# Fitting a minibinder to the ribonuclease VapC

A surface that mixes oily and polar groups poses a chemical problem: a binder has to cover the first kind without leaving the second stranded, stripped of water and lacking a partner. This site on the bacterial ribonuclease VapC is such a surface, with tyrosines, alanines and a proline lying among amides and charged side chains.

The target sequence: MAYLDTSVLGSYYCPETLSAAVNRALAALPAPAISPLVDVEFCSLLALKVRQRELTRAAAQKALAQFRQHLSDGYYQSLEIGAREYDIARTWLAGFNTPLRTLDALHLACAHAHGRTLWTTDKPLAQAAHALGVNHRLLKV

The starting binder, 68 residues long: SLLELLEEIAERLREGGDEDAFVAFFRREEFGLPREKAERLARRVQANPSVDAIDIFFLYQSVLREEA

Predicted starting complex, target first:
């Protein structure tokens, strides 16, 4: 069972970064998980792409609408980030031997605490997951 | 790039290409669709030829997820 970070949503909903491998992997997943953090972060990612002129506003609106449709259709399971996940992330960061940033540590903690495999397209996050012994899959784009 | 290919398909739709041409596009390595799904997608994009590249992309993802 997979937990998808925001980089995976970026690859899935934005064709400039799409790969056939990512699309096939996601098409084969039964009930991928996200968190409310991923929801907010995806909106932030689309906003950045519009500001940087990597997407038009219209294209970003279509991508957001498609994501909202998938949420409404029950395609994603939503996993909470609560005190347990914050404790895990805090403990990892307080070891002072990982390059994880706060949001990445929360994704990793959410996946780990819920017994999910973290799916990401971000190589540094996958390397950190490996170093921490957290189940992960790096998707090629 | 996949986006460039999607834009080419959208332009071909506006020109009125035949189903076999679109099946050929969707069978390319970039999409990786088996014949049955490529035919299904070709018929769907032709049913609404005003779709743009992003619409085609989402239709492709929908078809890819469907059962055979």
């Amino acid at each position: 069972m997979a937990y998808l970070d925001t980089s995976v949503l970026g690859s899935y909903y934005c064709p400039e970064t799409l790969s056939a491998a990512v699309n096939r992997a996601l098409a084969a997943l039964p009930a991928p998980a996200i968190s409310p953090l991923v929801d907010v972060e995806f909106c932030s990612l689309l906003a950045l792409k519009v500001r940087q002129r990597e997407l038009t506003r219209a294209a970003a609106q279509k991508a957001l609408a498609q994501f909202r449709q998938h949420l409404s259709d029950g395609y994603y399971q939503s996993l909470e980030i609560g005190a347990r996940e914050y404790d895990i992330a805090r403990t990892w960061l307080a070891g002072f031997n990982t390059p994880l940033r706060t949001l990445d540590a929360l994704h990793l903690a959410c996946a780990h605490a819920h017994g999910r495999t973290l799916w990401t397209t971000d190589k540094p996050l996958a390397q950190a997951a490996h170093a921490l012994g957290v189940n992960h899959r790096l998707l090629k784009v | 790039s996949l986006l460039e290919l999607l834009e080419e398909i959208a332009e071909r739709l506006r020109e009125g290409g035949d189903e076999d041409a679109f099946v050929a596009f969707f069978r390319r390595e970039e999409f990786g669709l088996p014949r049955e799904k490529a035919e299904r997608l070709a018929r769907r994009v032709q049913a609404n030829p005003s779709v743009d590249a992003i619409d085609i992309f989402f239709l492709y993802q929908s078809v890819l997820r469907e059962e055979a």

The structures and binding effects here are all computed, not measured, and could be mistaken.

The binder meets VapC mainly through its fourth helix, with help from its first. Every replacement is made in the binder, and each mutant is built from and compared with the incumbent, the best design up to that point.

## Leucine 3 to tyrosine, phenylalanine 57 to tryptophan, phenylalanine 58 to methionine

Relative to the starting design, these replacements make the predicted interaction weaker. In the first helix, Tyr3 keeps the target's Pro15 and trades Glu16 for Leu55 and Ala59. In the fourth, Trp57 hydrogen-bonds to the target's Tyr12 backbone but leaves Tyr13 and Leu18. Where Phe58 lay against the target's Tyr13, Lys62, Ala63 and Gln66, methionine reaches only Gln66. Uncovering Tyr13 may be the cost.

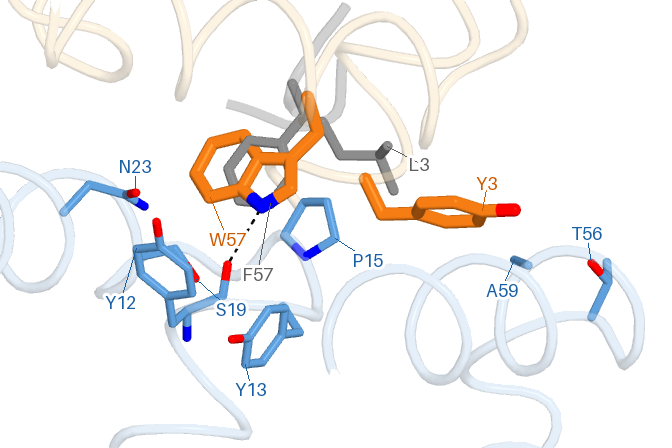
Phenylalanine 57 to tryptophan and leucine 3 to tyrosine near the target's Tyr12, Tyr13 and Pro15, with old side chains gray, new ones orange and target residues blue. The close-ups each come from a single predicted structure, whose polar contacts are dashed; a bond that most other predictions lack is treated as absent in the text.

## Glutamine 61 to tryptophan

With this replacement in place, predicted binding falls steeply, and no reliable complex emerges. Gln61, in the fourth helix, rests on the target's Tyr12 and hydrogen-bonds to both its backbone and Asn23. A bulky indole probably cannot reproduce that bridge.

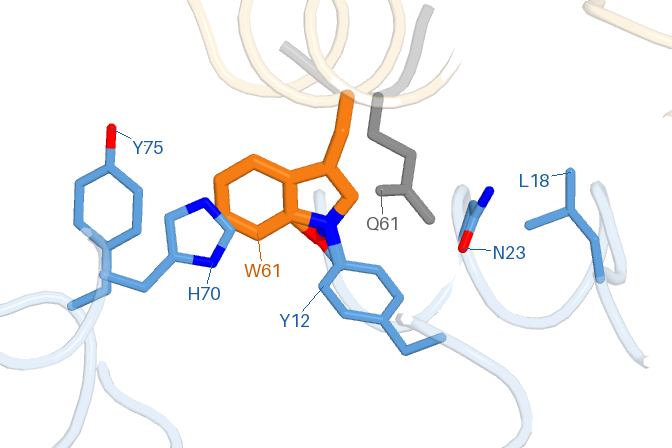
Glutamine 61 to tryptophan beside the target's Tyr12 and Asn23.

## Phenylalanine 22 to leucine

Predicted binding by this mutant resembles the incumbent's. Position 22, in the second helix, makes no lasting contact with VapC in either form. The phenylalanine stays.

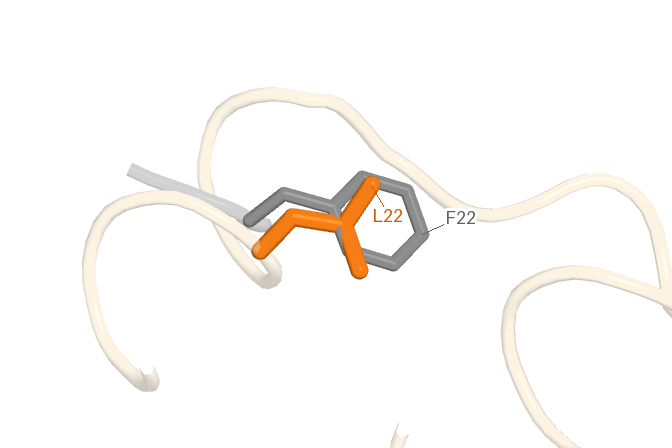
Phenylalanine 22 to leucine, with no target residue close enough to draw.

## Leucine 6 to tryptophan, glutamate 29 to methionine, glutamine 61 to isoleucine

With these replacements, the binder is expected to bind far less tightly, and its placement becomes uncertain. Leu6 in the first helix and Glu29 in a loop only grazed the target's Pro15 and Ala20, respectively. Losing the Gln61 hydrogen bonds is the likelier cause.

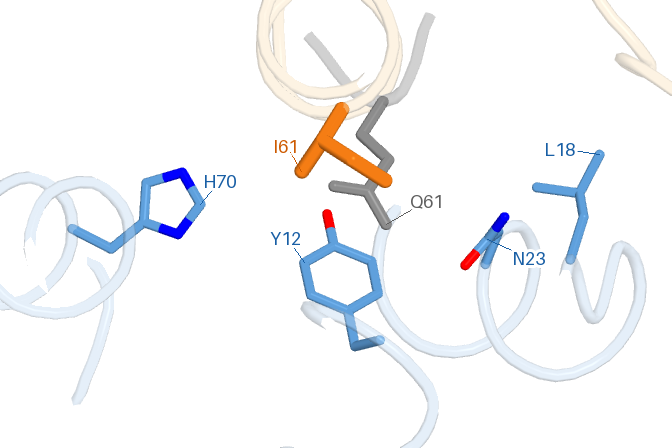
Glutamine 61 to isoleucine near the target's Tyr12, Leu18 and Asn23.

## Phenylalanine 57 to lysine, glutamine 61 to methionine, leucine 64 to methionine, arginine 65 to isoleucine

This combination makes the modelled interaction far weaker, leaving no dependable pose. It puts a charge where Phe57 covered the target's Tyr12, Tyr13, Pro15 and Leu18, and alters the side chain lying on Asn23, Arg24 and Ala27. It also removes the Gln61 bridge and the hydrogen bonds from Arg65 to the target's Tyr12 and His70. The blame cannot be divided.

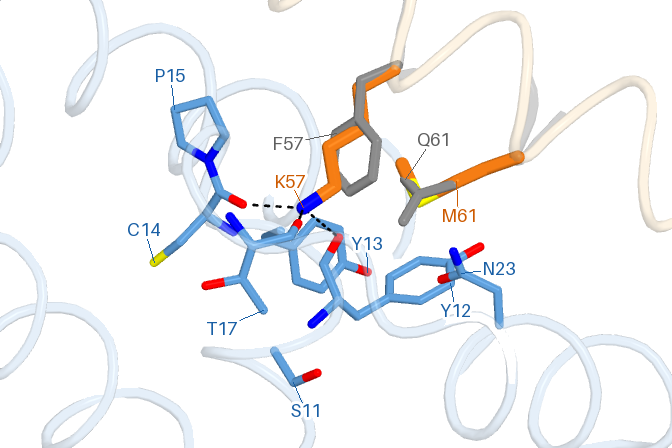
Phenylalanine 57 to lysine and glutamine 61 to methionine by the target's Tyr12, Pro15 and Asn23.

## Leucine 2 to tyrosine, phenylalanine 58 to tyrosine, glutamine 61 to valine, leucine 64 to methionine

With these four in place, computed binding drops sharply, with no trustworthy docking. Leu2, which touched the target's Leu18, changes along with two packing residues of the fourth helix. Valine at 61 is again suspect, since its side chain cannot hydrogen-bond.

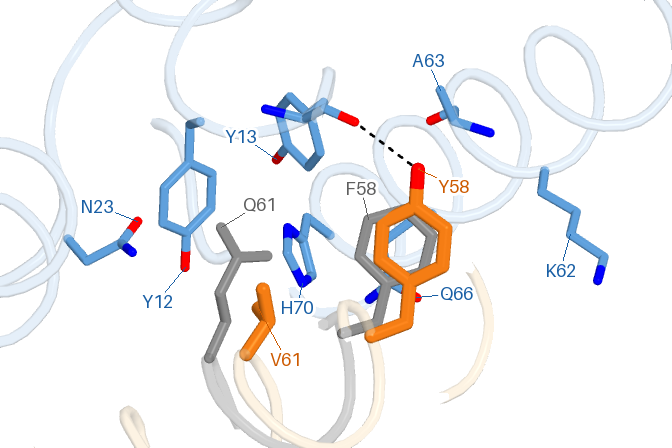
Phenylalanine 58 to tyrosine and glutamine 61 to valine among the target's Tyr12, Tyr13 and Gln66.

## Aspartate 55 to tryptophan, phenylalanine 57 to methionine, phenylalanine 58 to tyrosine

This mutant's predicted binding trails the incumbent's. Asp55, in the fourth helix, formed a salt bridge with the target's Lys62, while tryptophan finds no steady partner. Met57 retains only the target's Leu18, and Tyr58 only Gln66. Both charge pairing and ring packing suffer, and either could matter.

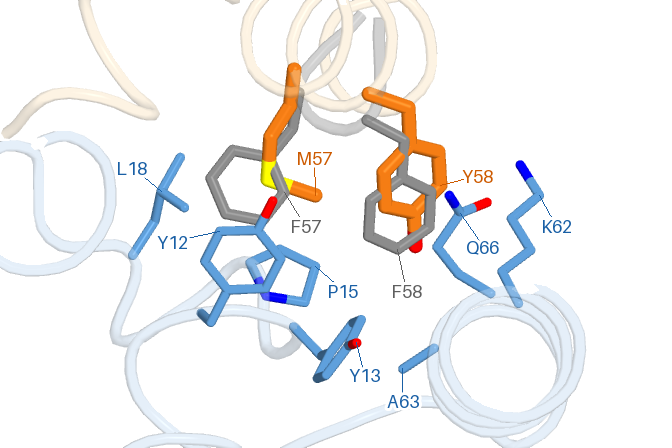
Phenylalanine 58 to tyrosine and phenylalanine 57 to methionine near the target's Tyr13, Leu18 and Gln66.

## Tyrosine 60 to arginine

With arginine here, the binder appears to bind much less tightly, and the prediction yields no credible pose. Tyr60, in the fourth helix, rested against the target's Asn23. A flexible, charged chain may be a poor substitute for a flat ring, though that modest contact hardly explains so large a loss.

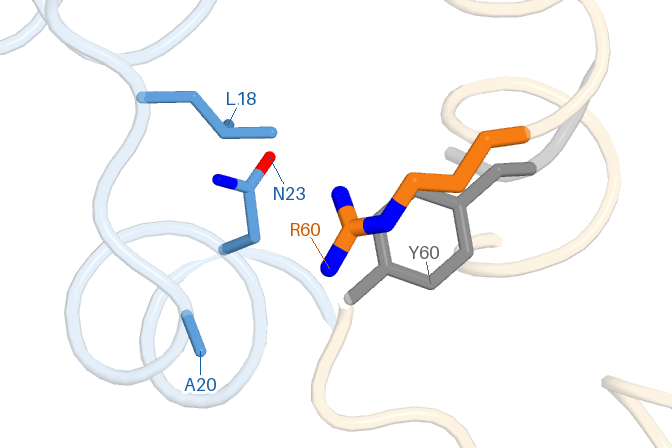
Tyrosine 60 to arginine near the target's Leu18, Ala20 and Asn23.

## Glutamine 61 to isoleucine

Alone, this replacement makes the predicted interaction far weaker and the pose unreliable. It is therefore enough to account for the earlier triple mutant that contained it. Isoleucine is close to glutamine in size, which suggests that the amide's bonds to the target's Tyr12 and Asn23 are what is missed.

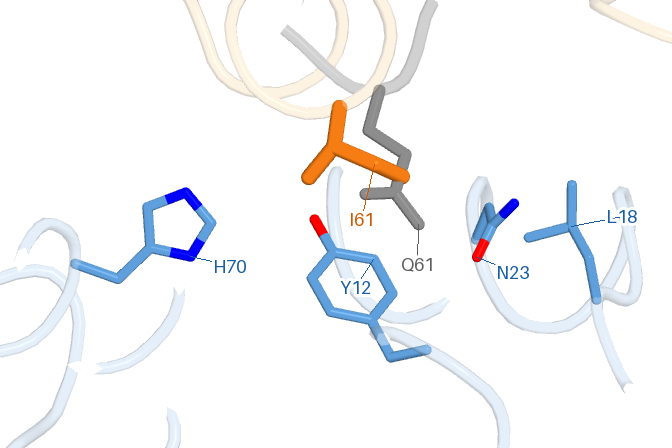
Glutamine 61 to isoleucine with the target's Tyr12, Asn23 and His70.

## Glutamate 29 to aspartate, phenylalanine 57 to alanine, phenylalanine 58 to asparagine, leucine 64 to valine

With these in place, modelled binding plunges, and no convincing complex forms. All four side chains shrink. Removing both rings from around the target's Tyr13 plausibly matters most, even though the binder keeps Gln61.

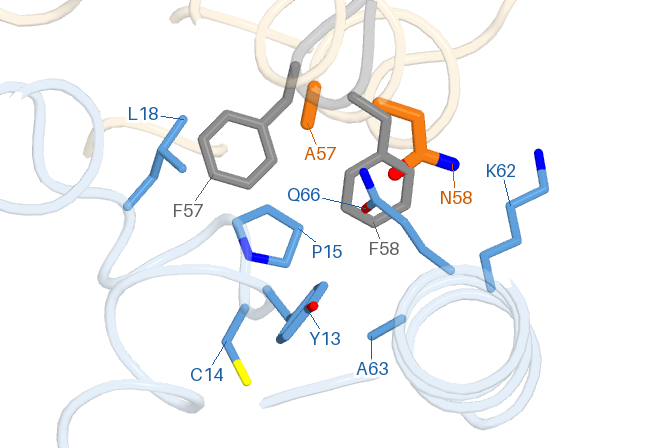
Phenylalanine 58 to asparagine and phenylalanine 57 to alanine around the target's Tyr13, Pro15 and Lys62.

## Glutamine 61 to phenylalanine

Predicted binding by this mutant lags far behind the incumbent's, again without a settled pose. A ring might seem a natural neighbor for the target's Tyr12, but it offers no hydrogen bond to that backbone or to Asn23.

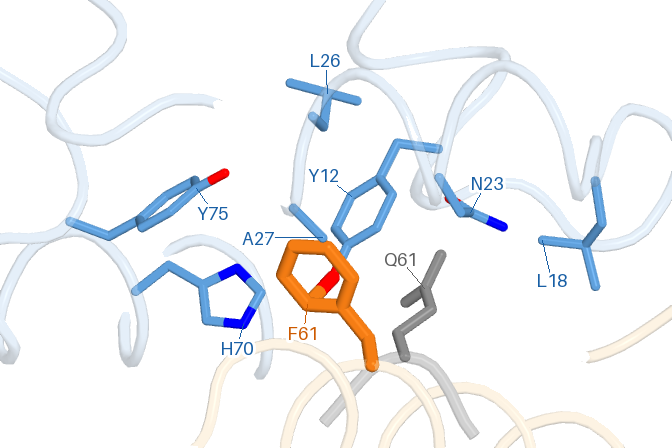
Glutamine 61 to phenylalanine near the target's Tyr12, Asn23 and Tyr75.

## Leucine 64 to tyrosine

With tyrosine here, the binder is predicted to bind more tightly, and this mutant becomes the incumbent. Late in the fourth helix, Tyr64 keeps leucine's contacts with the target's Asn23 and Ala27 but leaves Arg24. The binder's Phe57 exchanges the target's Tyr12 for Cys14, while Tyr60 loses its packing on Asn23 and Gln61 its hydrogen bond there. These contacts do not explain the gain.

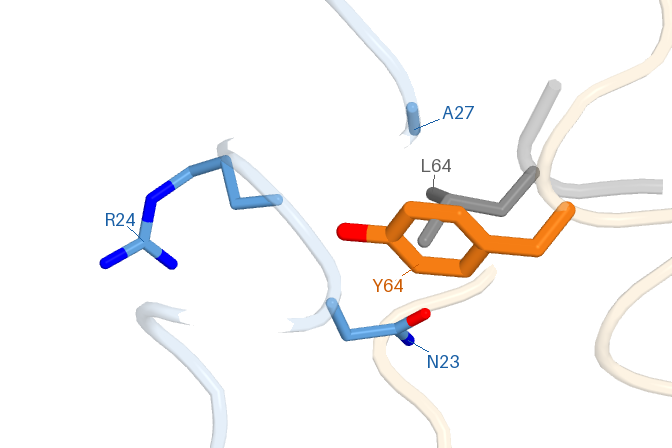
Leucine 64 to tyrosine against the target's Asn23, Arg24 and Ala27.

## Aspartate 55 to asparagine, phenylalanine 57 to leucine, phenylalanine 58 to leucine, glutamine 61 to tyrosine

Relative to the new incumbent, this set makes the computed interaction far weaker, with no clear binding position. It removes the charge facing the target's Lys62, both rings on Tyr13 and the amide bonded to Tyr12. Given the single mutants at 61, that last change may suffice.

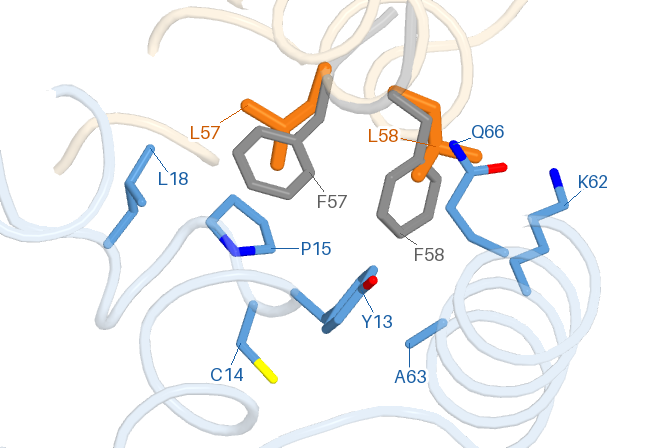
Phenylalanines 58 and 57 to leucine, laid onto the earlier design's pose beside the target's Tyr13, Pro15 and Lys62.

## Isoleucine 54 to methionine, phenylalanine 58 to tyrosine, tyrosine 60 to phenylalanine

With this trio in place, predicted binding rises, and all three are carried forward. Met54, early in the fourth helix, covers the target's Pro15, Ala59 and Lys62, as isoleucine did. Tyr58 preserves the ring's packing and adds a hydrogen bond to the target's Tyr13 backbone. Phe60 trades the hydrogen bond Tyr60 had made to the target's Asn23 for packing on Ala20 and Asn23. No single replacement can claim the credit.

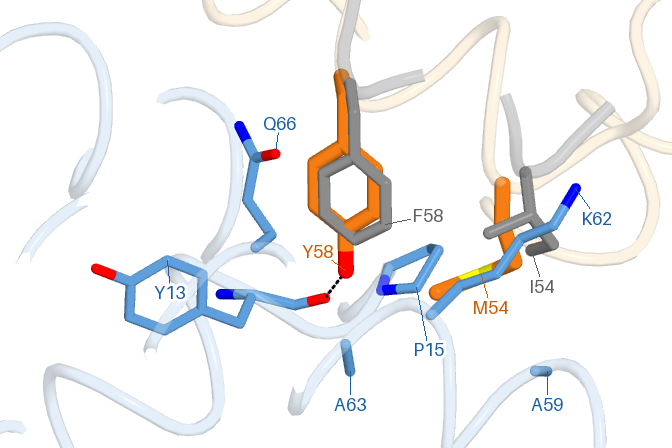
Phenylalanine 58 to tyrosine and isoleucine 54 to methionine with the target's Tyr13, Pro15, Ala59 and Lys62.

## Tyrosine 58 to phenylalanine

Computed binding by this reversion is about level with the incumbent's, and tyrosine stays. The hydrogen bond to the target's Tyr13 disappears, but the ring still lies against Tyr13, Lys62, Ala63 and Gln66. The hydroxyl seems to add little, so the preceding gain more likely comes from Met54, Phe60 or both.

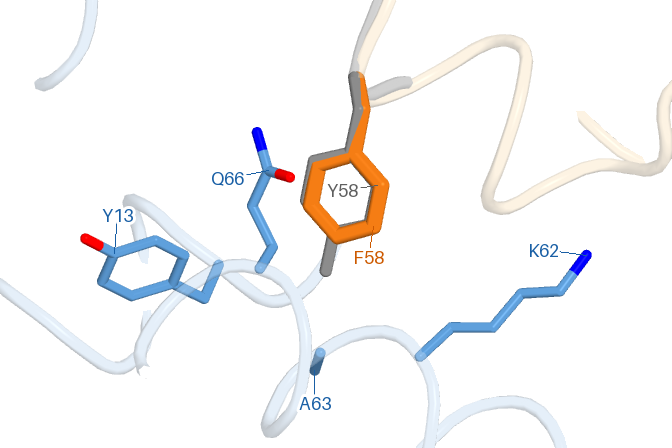
Tyrosine 58 to phenylalanine among the target's Tyr13, Lys62, Ala63 and Gln66.

## Tyrosine 64 to lysine

With lysine here, the binder is expected to bind less tightly. In the incumbent, Tyr64 now lies on the target's Asn23 and Arg24, and lysine does likewise, perhaps paying for a positive charge beside arginine. The binder's Phe60 also slips off Asn23, and Gln61 loses a hydrogen bond to the target's Gln66.

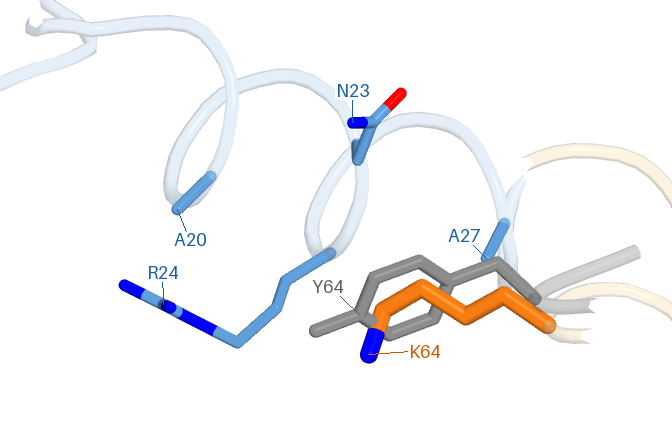
Tyrosine 64 to lysine beside the target's Asn23 and Arg24.

## Arginine 27 to glutamine, glutamate 29 to proline, serine 50 to glycine, tyrosine 64 to valine

Together these make the predicted interaction stronger, and all four join the incumbent. Val64 keeps tyrosine's contacts with the target's Asn23 and Arg24, so a ring seems unnecessary there. Position 27 in the second helix and loop positions 29 and 50 make no steady contact before or after. However, the binder's Phe31 gains a backbone hydrogen bond to the target's Arg24. Proline may help shape that loop, but no mutant isolates its effect.

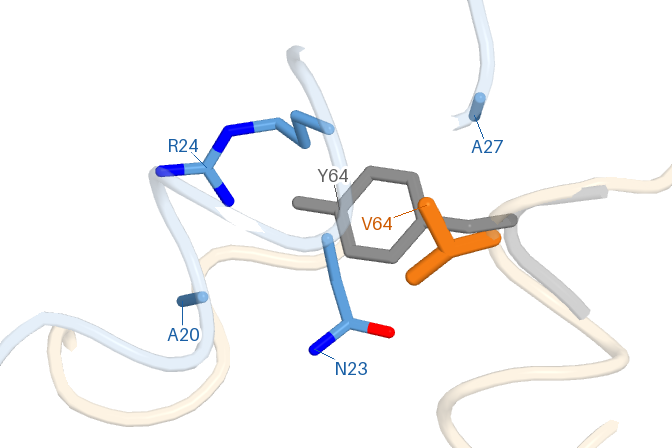
Tyrosine 64 to valine near the target's Asn23, Arg24 and Ala27.

## Methionine 54 to phenylalanine, tyrosine 58 to phenylalanine, arginine 65 to serine

With these in place, modelled binding falls a long way. Phe54 keeps methionine's contacts and adds the target's Leu55, while Phe58 loses a hydrogen bond that earlier seemed dispensable. Arg65 hydrogen-bonded to the target's Tyr12 and lay along Ala27 and Tyr75, whereas serine merely brushes Ala27. That loss is the leading suspect, though crowding at 54 remains possible.

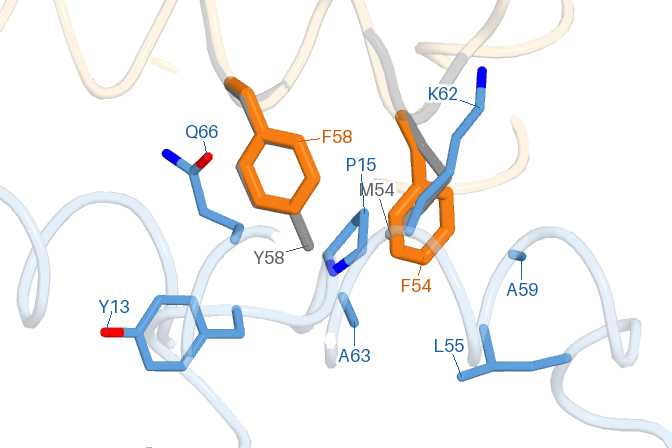
Methionine 54 and tyrosine 58 to phenylalanine near the target's Tyr13, Pro15, Leu55 and Lys62.

## Leucine 3 to phenylalanine, glutamate 30 to leucine, phenylalanine 31 to leucine, phenylalanine 57 to methionine

This mutant's predicted binding falls short of the incumbent's, and the binder shifts on the target. Phe3 adds the target's Leu18 to its Pro15 contact, and loop position 30 still only skims Ala20. Leu31 loses the backbone bond to the target's Arg24. Met57 touches only Leu18, giving up the ring's spread across the target's Tyr12, Tyr13, Cys14, Pro15 and Ser19, which probably contributes to the decline.

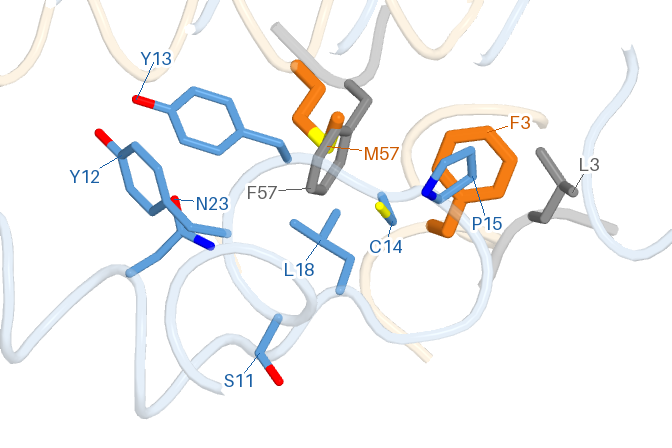
Phenylalanine 57 to methionine and leucine 3 to phenylalanine around the target's Tyr13, Pro15 and Leu18.

## The resulting design

The best design overall carries Gln27, Pro29, Gly50, Met54, Tyr58, Phe60 and Val64. It is predicted to bind far better than the start, with a confidently modelled interface.

Its sequence: SLLELLEEIAERLREGGDEDAFVAFFQRPEFGLPREKAERLARRVQANPGVDAMDIFYLFQSVVREEA

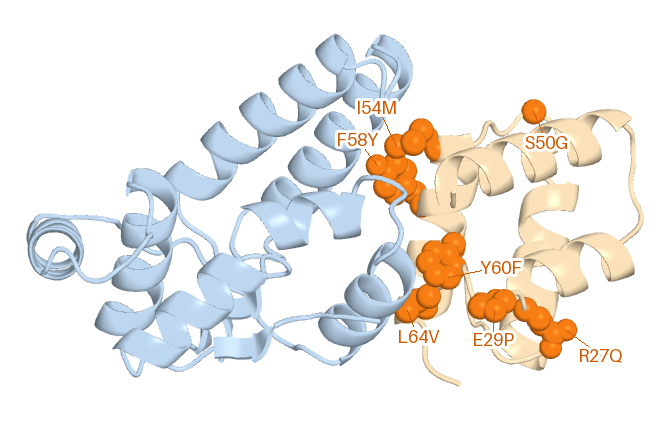
The whole final complex, with the target pale blue, the binder pale orange and side chains that differ from the start as orange spheres.

## What VapC wants from a binder

The predictions favor a helix that places glutamine at 61, hydrogen-bonding to the target's Tyr12 backbone, Asn23 and Gln66. Around it they favor phenylalanine at 57 over the target's Tyr12 to Pro15, phenylalanine or tyrosine at 58 against Tyr13, and an uncharged ring at 60 beside Ala20 and Asn23. Position 64 accommodates uncharged side chains of quite different sizes.

The evidence is less direct for keeping arginine at 65 to reach the target's Tyr12 and Tyr75, and aspartates at 52 and 55 to pair with its Lys62. Met54 and the binder's leucines at 2, 3 and 6 supply nonpolar cover for the target's Pro15.

The predictions argue against hydrophobic or aromatic replacements at 61, arginine at 60 and lysine at 64. They also discourage giving up the rings at 57 and 58, although those were only removed alongside other changes.